Side-chain replacements in an antibody Fv against a DUF4274 protein

The target was a DUF4274 domain-containing protein from Shewanella woodyi.

Target sequence: MNQYKFIEMICYELEDHDEAISLVKTLDSSALLYELLDHYNWDDGFGVPIAVANHPCCEVAIAQKLYWLAAADYWYESEEEVNIYNKEHFNFSKLISQRLLAGYYEVGSLSHAEYFSQVQLYKFKKQGFPDVFYQPVVGTKSKQHRQP

Starting Fv, numbered sequentially along each chain: VH: QVQLPESGPRLVKPSETLSLTCSVSGESISNSKYAWTWIRQHPGKGLEWIGNIYYTGSTDYSPSLKTRLTISIDTSKNQFYLRLNSATAADTAVYYCARGRIRRLSLDLYVHSLDVWGQGTTVTVSS VL: DIVMTQSPLSLPVTPGEPASISCRSSQSRLEPGLGILVDWYLQKPGQSPQLLIYLNSVRFSGVPDRFSGSGSGTYFTLKISRVEAEDVGVYYCMQGINDSITFGQGTKVEIK

All structures and outcomes here were predicted by a model, not measured, and real binding may differ.

The first mutant combined N to S at position 31 and G to A at position 100 of VH with E to A at position 31 of VL. None of these CDR residues had been in steady contact with the target. Predicted affinity fell sharply, and the starting design remained the baseline. The model could not place the mutant reliably, a result the original contacts did not explain.

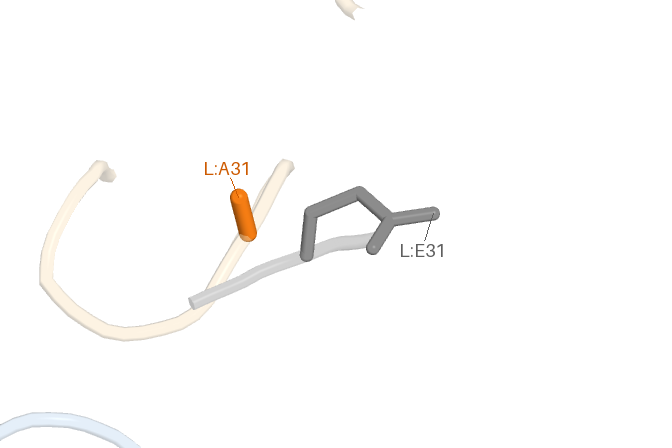
VL E to A at position 31, overlaid on the earlier pose, with the old side chain gray and the new one orange; target residues, blue in close-ups, are too distant to appear. Throughout, dashed lines are the polar contacts of just the one model drawn; the text follows the consensus of the predictions, so the two can differ.

Next came P to K at position 32 of VL, where the CDR-L1 proline had rested against target W68 and F116. The replacement was predicted to be tolerated, with no real change, and was not kept. The lysine formed a salt bridge with target D73, while VL G33 lost its backbone hydrogen bond to target E114. The gain and the losses may have offset each other.

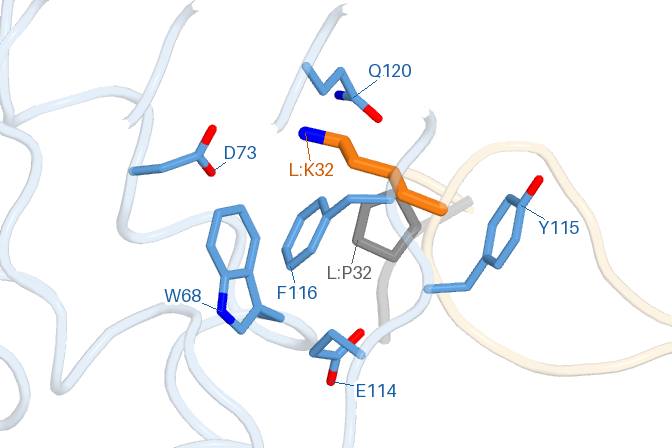
VL P to K at position 32, with target W68, D73, E114 and F116.

VL Y54, a framework residue lying against target Y12, was the site of the next replacement, Y to F at position 54. The modelled interaction got stronger, and this mutant became the baseline. Phenylalanine met the same target tyrosine, so the contacts offered no clear reason. Possibly the ring was all the site needed, and the hydroxyl was costly to shield from water.

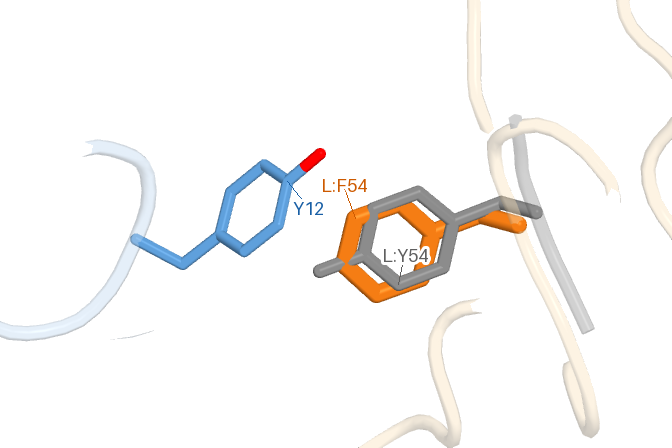
VL Y to F at position 54, beside target Y12.

Two VL replacements followed, P to F at position 32 and F to Y at position 54. The proline had touched target W68, E114 and F116, and the phenylalanine target Y12. By the model, this mutant was far less likely to bind, and it was dropped. No dependable pose emerged. Restoring the hydroxyl undid the previous gain, and a large ring at position 32 may also have fitted poorly where compact proline had sat.

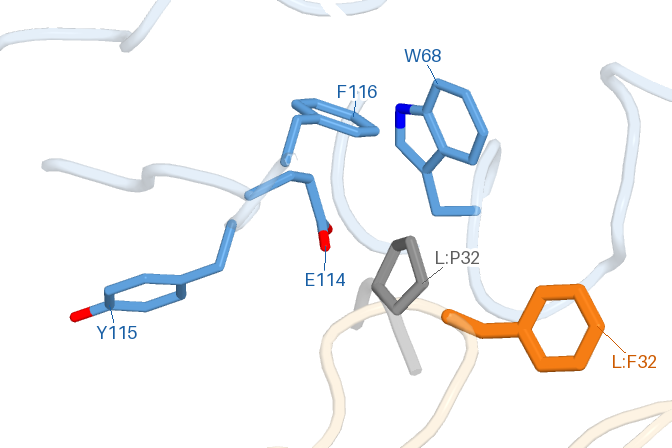
VL P to F at position 32, overlaid on the earlier pose near target W68, E114, Y115 and F116.

Another mutant paired L to M at position 105 of VH with P to K at position 32 of VL. The leucine, in CDR-H3, had made a backbone hydrogen bond to target W42, and the proline had lain against target W68, E114 and F116. Predicted affinity rose greatly, and both replacements entered the baseline. VH M105 now packed against target H39, while VL K32 touched target W68 and formed a salt bridge with D73. Flexible methionine may have reached the histidine ring more easily than branched leucine. The lysine alone had been neutral, which hinted at a role for methionine, but that test had been made with VL Y54, so the credit stayed with the pair.

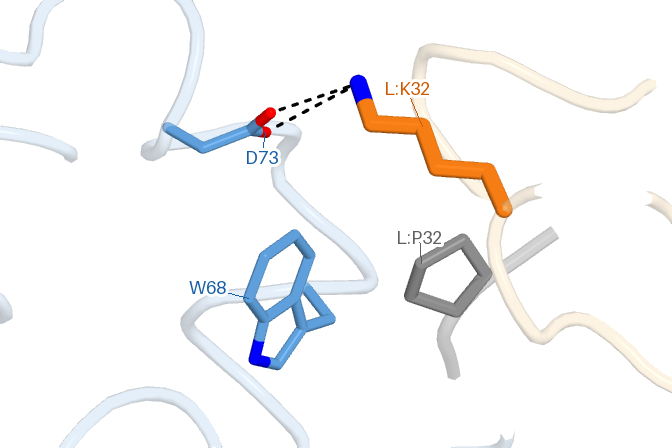
VL P to K at position 32, with target W68 and D73 and the old binder overlaid on the new pose.

VL then received K to F at position 32 and F to Y at position 54. The lysine had engaged target W68 and D73, and the phenylalanine target Y12. The modelled interaction got weaker, so the baseline stood. VL F32 only grazed target Q120, whereas Y54 kept the contact with target Y12. Both the lost lysine contacts and the restored hydroxyl may have contributed.

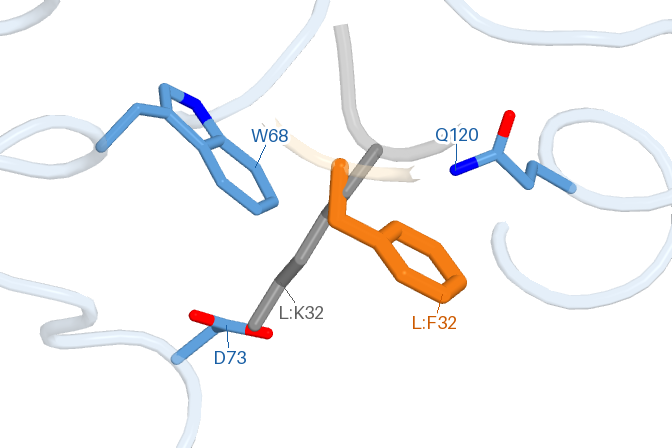
VL K to F at position 32, with target W68, D73 and Q120.

In VH, I to L at position 102 was tried with L to D at position 107. I102 had only brushed target N41, while L107 had packed against target W42 and A70 and shared a main-chain hydrogen bond with L69. The pair was predicted to be very damaging and was discarded. The model found no convincing complex. A likely cause was the cost of putting a carboxylate on a nonpolar patch, although the replacement at position 102 could not be excluded.

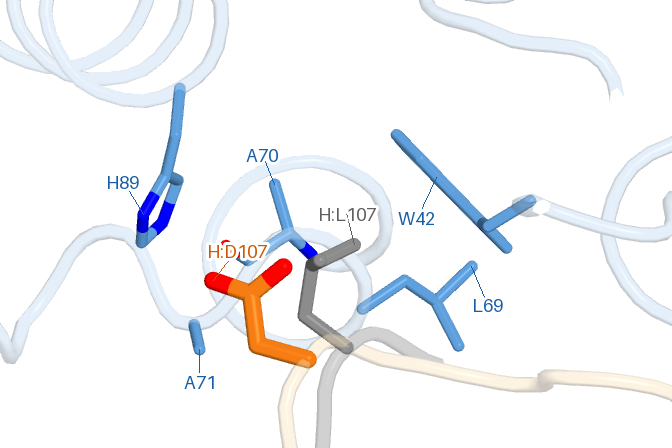
VH L to D at position 107, overlaid on the earlier pose among target W42, L69, A70, A71 and H89.

The next mutant carried M to L at position 105 and L to E at position 107, both in VH. The methionine had touched target H39, and the leucine target W42, L69 and A70. A steep fall in predicted affinity left the baseline unchanged. The pose was too uncertain to interpret, but the mutant reversed part of an earlier gain and brought a charge to a hydrophobic contact, and either could have mattered.

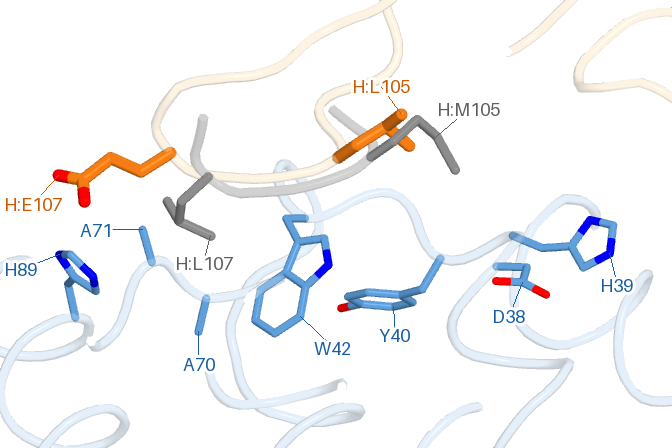
VH M to L at position 105 and L to E at position 107, overlaid on the earlier pose near target H39, W42, A70 and H89.

R to L at position 103 of VH was combined with G to F at position 33 of VL. The arginine had lightly touched target Y12 and N41, and the glycine target E114 and Y115. The model made binding much less likely, and neither replacement was kept. It gave no trustworthy placement. Glycine allows close approach and unusual backbone angles, so a ring there may have distorted CDR-L1, though losing the arginine could also have counted.

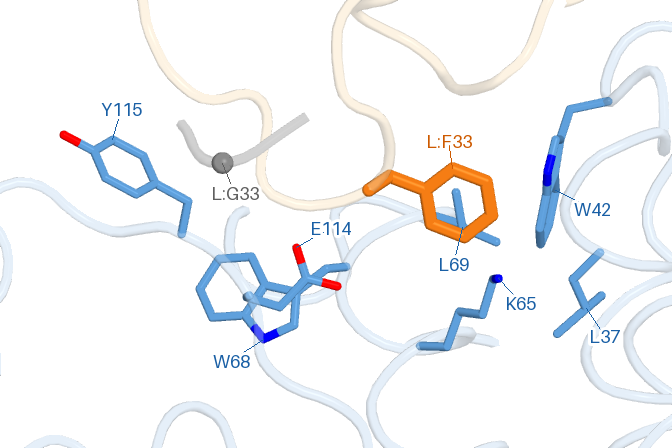
VL G to F at position 33, overlaid on the earlier pose near target K65, W68, L69, E114 and Y115.

S to Y at position 106 of VH came next, with G to H at position 33 of VL. The serine had sat against target L69, and the glycine had skimmed target E114 and Y115. The modelled interaction got far weaker, and the mutant was set aside. Its binding mode was unresolved. Both replacements put rings in place of very small residues, suggesting crowding at one or both sites.

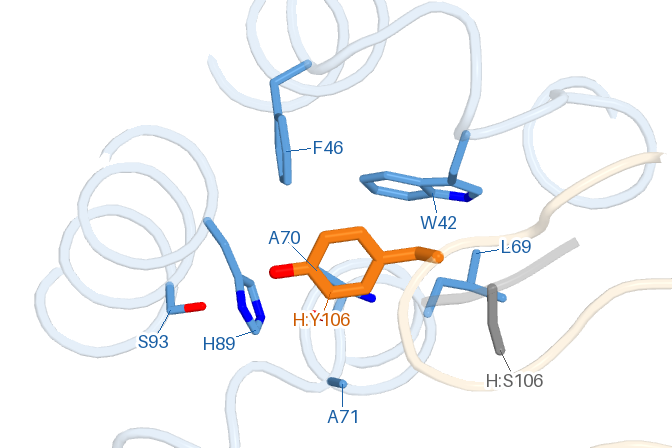
VH S to Y at position 106, overlaid on the earlier pose near target W42, F46, L69 and H89.

A single VH replacement, D to V at position 108, altered a residue that had made only glancing contact with target A71. It was predicted to be severely damaging and was not adopted. The model no longer settled on a pose, which so slight a contact did not explain. The aspartate may have supported the shape of CDR-H3, or beta-branched valine may have disturbed it.

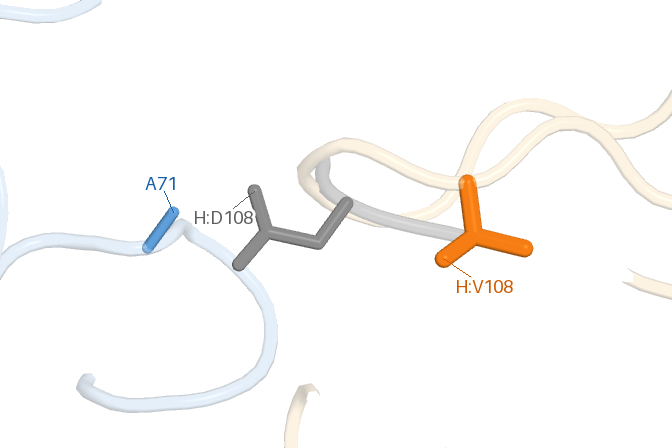
VH D to V at position 108, overlaid on the earlier pose beside target A71.

The following mutant joined M to Q at position 105 of VH to two VL replacements, L to M at position 30 and K to L at position 32. The methionine had rested on target H39, the leucine had grazed target Y115, and the lysine had engaged target W68 and D73. Predicted affinity fell a long way, and the baseline was retained. VH Q105 and R103 gained hydrogen bonds to the target backbone at D38 and H39, respectively. VL M30 brushed target S117, VL L32 touched target W68 with no salt bridge, and VL R29 left target Y115. The new hydrogen bonds apparently did not repay the lost packing and charge pairing.

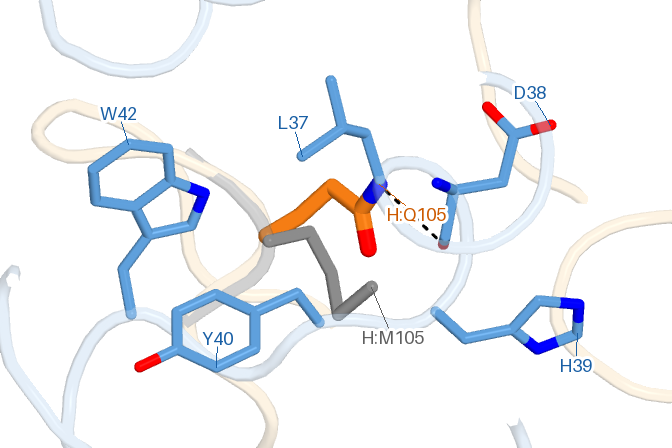
VH M to Q at position 105, with target L37, D38, H39, Y40 and W42.

S to A at position 106 of VH was then tried with S to P at position 28 and E to A at position 31 of VL. The VH serine had touched target L69, and neither VL residue had held a steady contact. The combination was predicted to be advantageous and became the baseline. VH A106 stayed on target L69, VL P28 met target Y115, and VL A31 packed against target W68 and F116 while sharing a main-chain hydrogen bond with Y115. VL L30 took over from R29 on target Y115, VH L107 exchanged target W42 for F46 and H89, and VL K32 lost its salt bridge.

Small nonpolar residues probably let CDR-L1 settle closer to the target's aromatic rings. No single replacement could be credited, however, and VL A31 had also been in the first mutant, whose predicted affinity fell sharply.

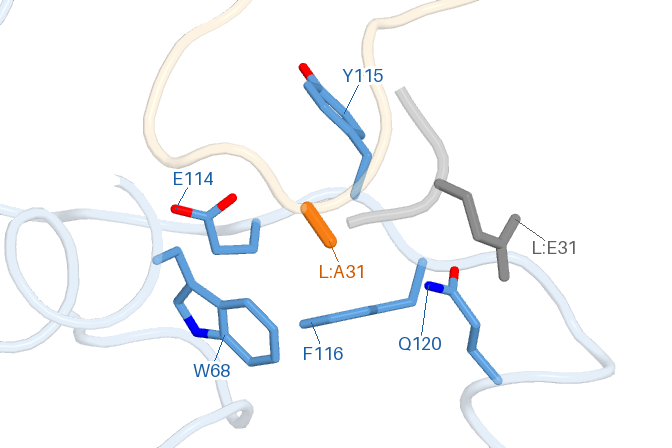
VL E to A at position 31, with target W68, E114, Y115 and F116 and the old binder overlaid on the new pose.

L to E at position 107 of VH was next made alone. The leucine had packed against target F46, A70 and H89, with its backbone bonded to that of L69. The modelled interaction became much weaker, and leucine stayed. No reliable complex was predicted. This time the effect belonged to one replacement, most plausibly because glutamate gave up hydrophobic packing and would have had to shed water to enter the site.

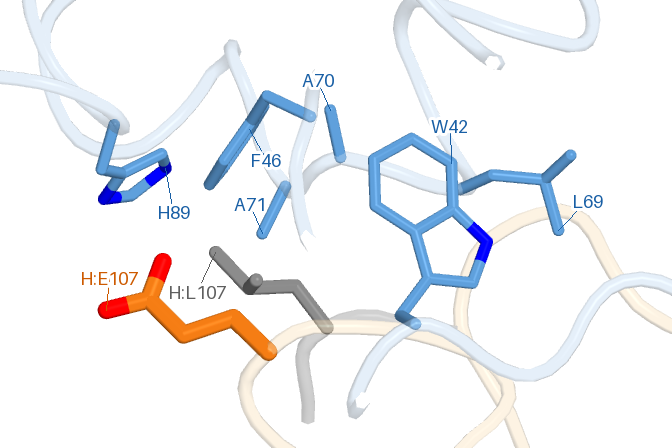
VH L to E at position 107, overlaid on the earlier pose among target F46, L69, A70 and H89.

Another mutant combined L to D at position 107 of VH with P to K at position 28 and L to N at position 55 of VL. VH L107 had contacted target F46, L69, A70 and H89, VL P28 target Y115, and VL L55 target Y12. It was less likely to bind, by the model, and was not carried forward. VH D107 kept the main-chain bond to target L69 but packed against A71 instead, and VL K28 found no steady partner. VL N55 hydrogen-bonded to target Y12, H39 and the backbone of D38. Among other shifts, VL L30 lost target F116, and VL A31 traded target W68 for E114. Lost nonpolar packing probably drove the decline, while the new hydrogen bonds may have helped preserve a pose despite the acid at position 107.

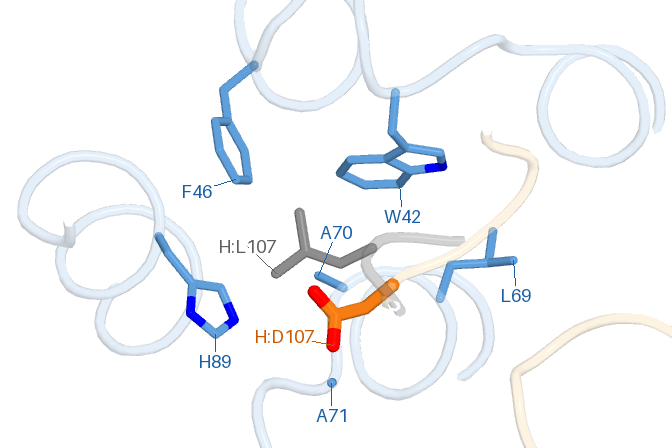
VH L to D at position 107, with target F46, L69, A70, A71 and H89.

In VL, G to I at position 33 was paired with S to G at position 57. The glycine backbone had hydrogen-bonded to target K65 and E114, and the CDR-L2 serine had just reached target H39. Predicted affinity fell heavily, and the baseline held. The Fv shifted on the target, neither new residue made steady contact, and VL P28, L30 and A31 lost their packing against target Y115, F116 and W68, respectively. As with the other mutants at position 33, a side chain probably did not fit, although that position was never changed alone.

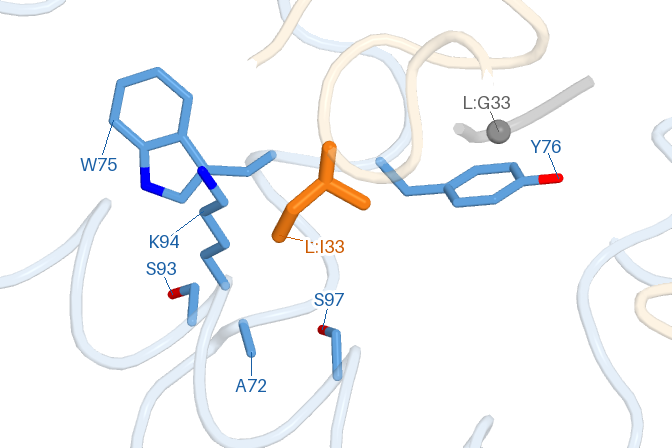
VL G to I at position 33, with target A72, W75, Y76, S93, K94 and S97 and the old binder overlaid on the new pose.

The best design therefore carried M105 and A106 in VH, and P28, A31, K32 and F54 in VL. Its predicted affinity was far above that of the start, and its interface was modelled with confidence.

Final sequences: VH: QVQLPESGPRLVKPSETLSLTCSVSGESISNSKYAWTWIRQHPGKGLEWIGNIYYTGSTDYSPSLKTRLTISIDTSKNQFYLRLNSATAADTAVYYCARGRIRRMALDLYVHSLDVWGQGTTVTVSS VL: DIVMTQSPLSLPVTPGEPASISCRSSQPRLAKGLGILVDWYLQKPGQSPQLLIFLNSVRFSGVPDRFSGSGSGTYFTLKISRVEAEDVGVYYCMQGINDSITFGQGTKVEIK

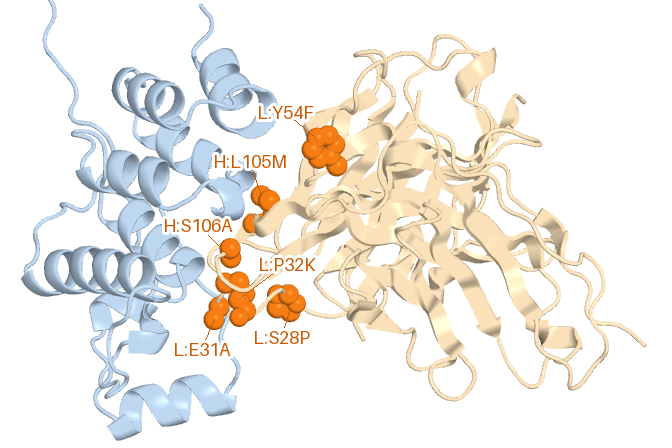
The whole final complex, with the target pale blue, the binder pale orange and side chains that differ from the start as orange spheres.

The predictions favored a binder that engaged three parts of this target. In CDR-H3, VH R104 bonded through its backbone to target N41 and W42 and formed a salt bridge with D43, although it was never varied. Beside it, the preferred VH residues were a flexible nonpolar methionine at 105 against target H39, a small residue at 106 against target L69, and a hydrophobic leucine at 107 against target F46, A70 and H89. In CDR-L1, nonpolar VL P28, L30 and A31 covered target W68, Y115 and F116, the backbone of VL G33 bonded to target K65 and E114, and VL L34 lay on target L69. Lysine suited VL position 32, though its salt bridge appeared dispensable. Around target Y12, the favored arrangement was a hydrophobic cluster of VL F54, L55 and V58.

The clearest things to avoid, by the model, were an acid at VH 107, valine in place of VH D108, and tyrosine in place of VL F54. Combined replacements also argued against bulk at VH 106 or VL 33, phenylalanine at VL 32, and trading nonpolar packing for extra hydrogen bonds.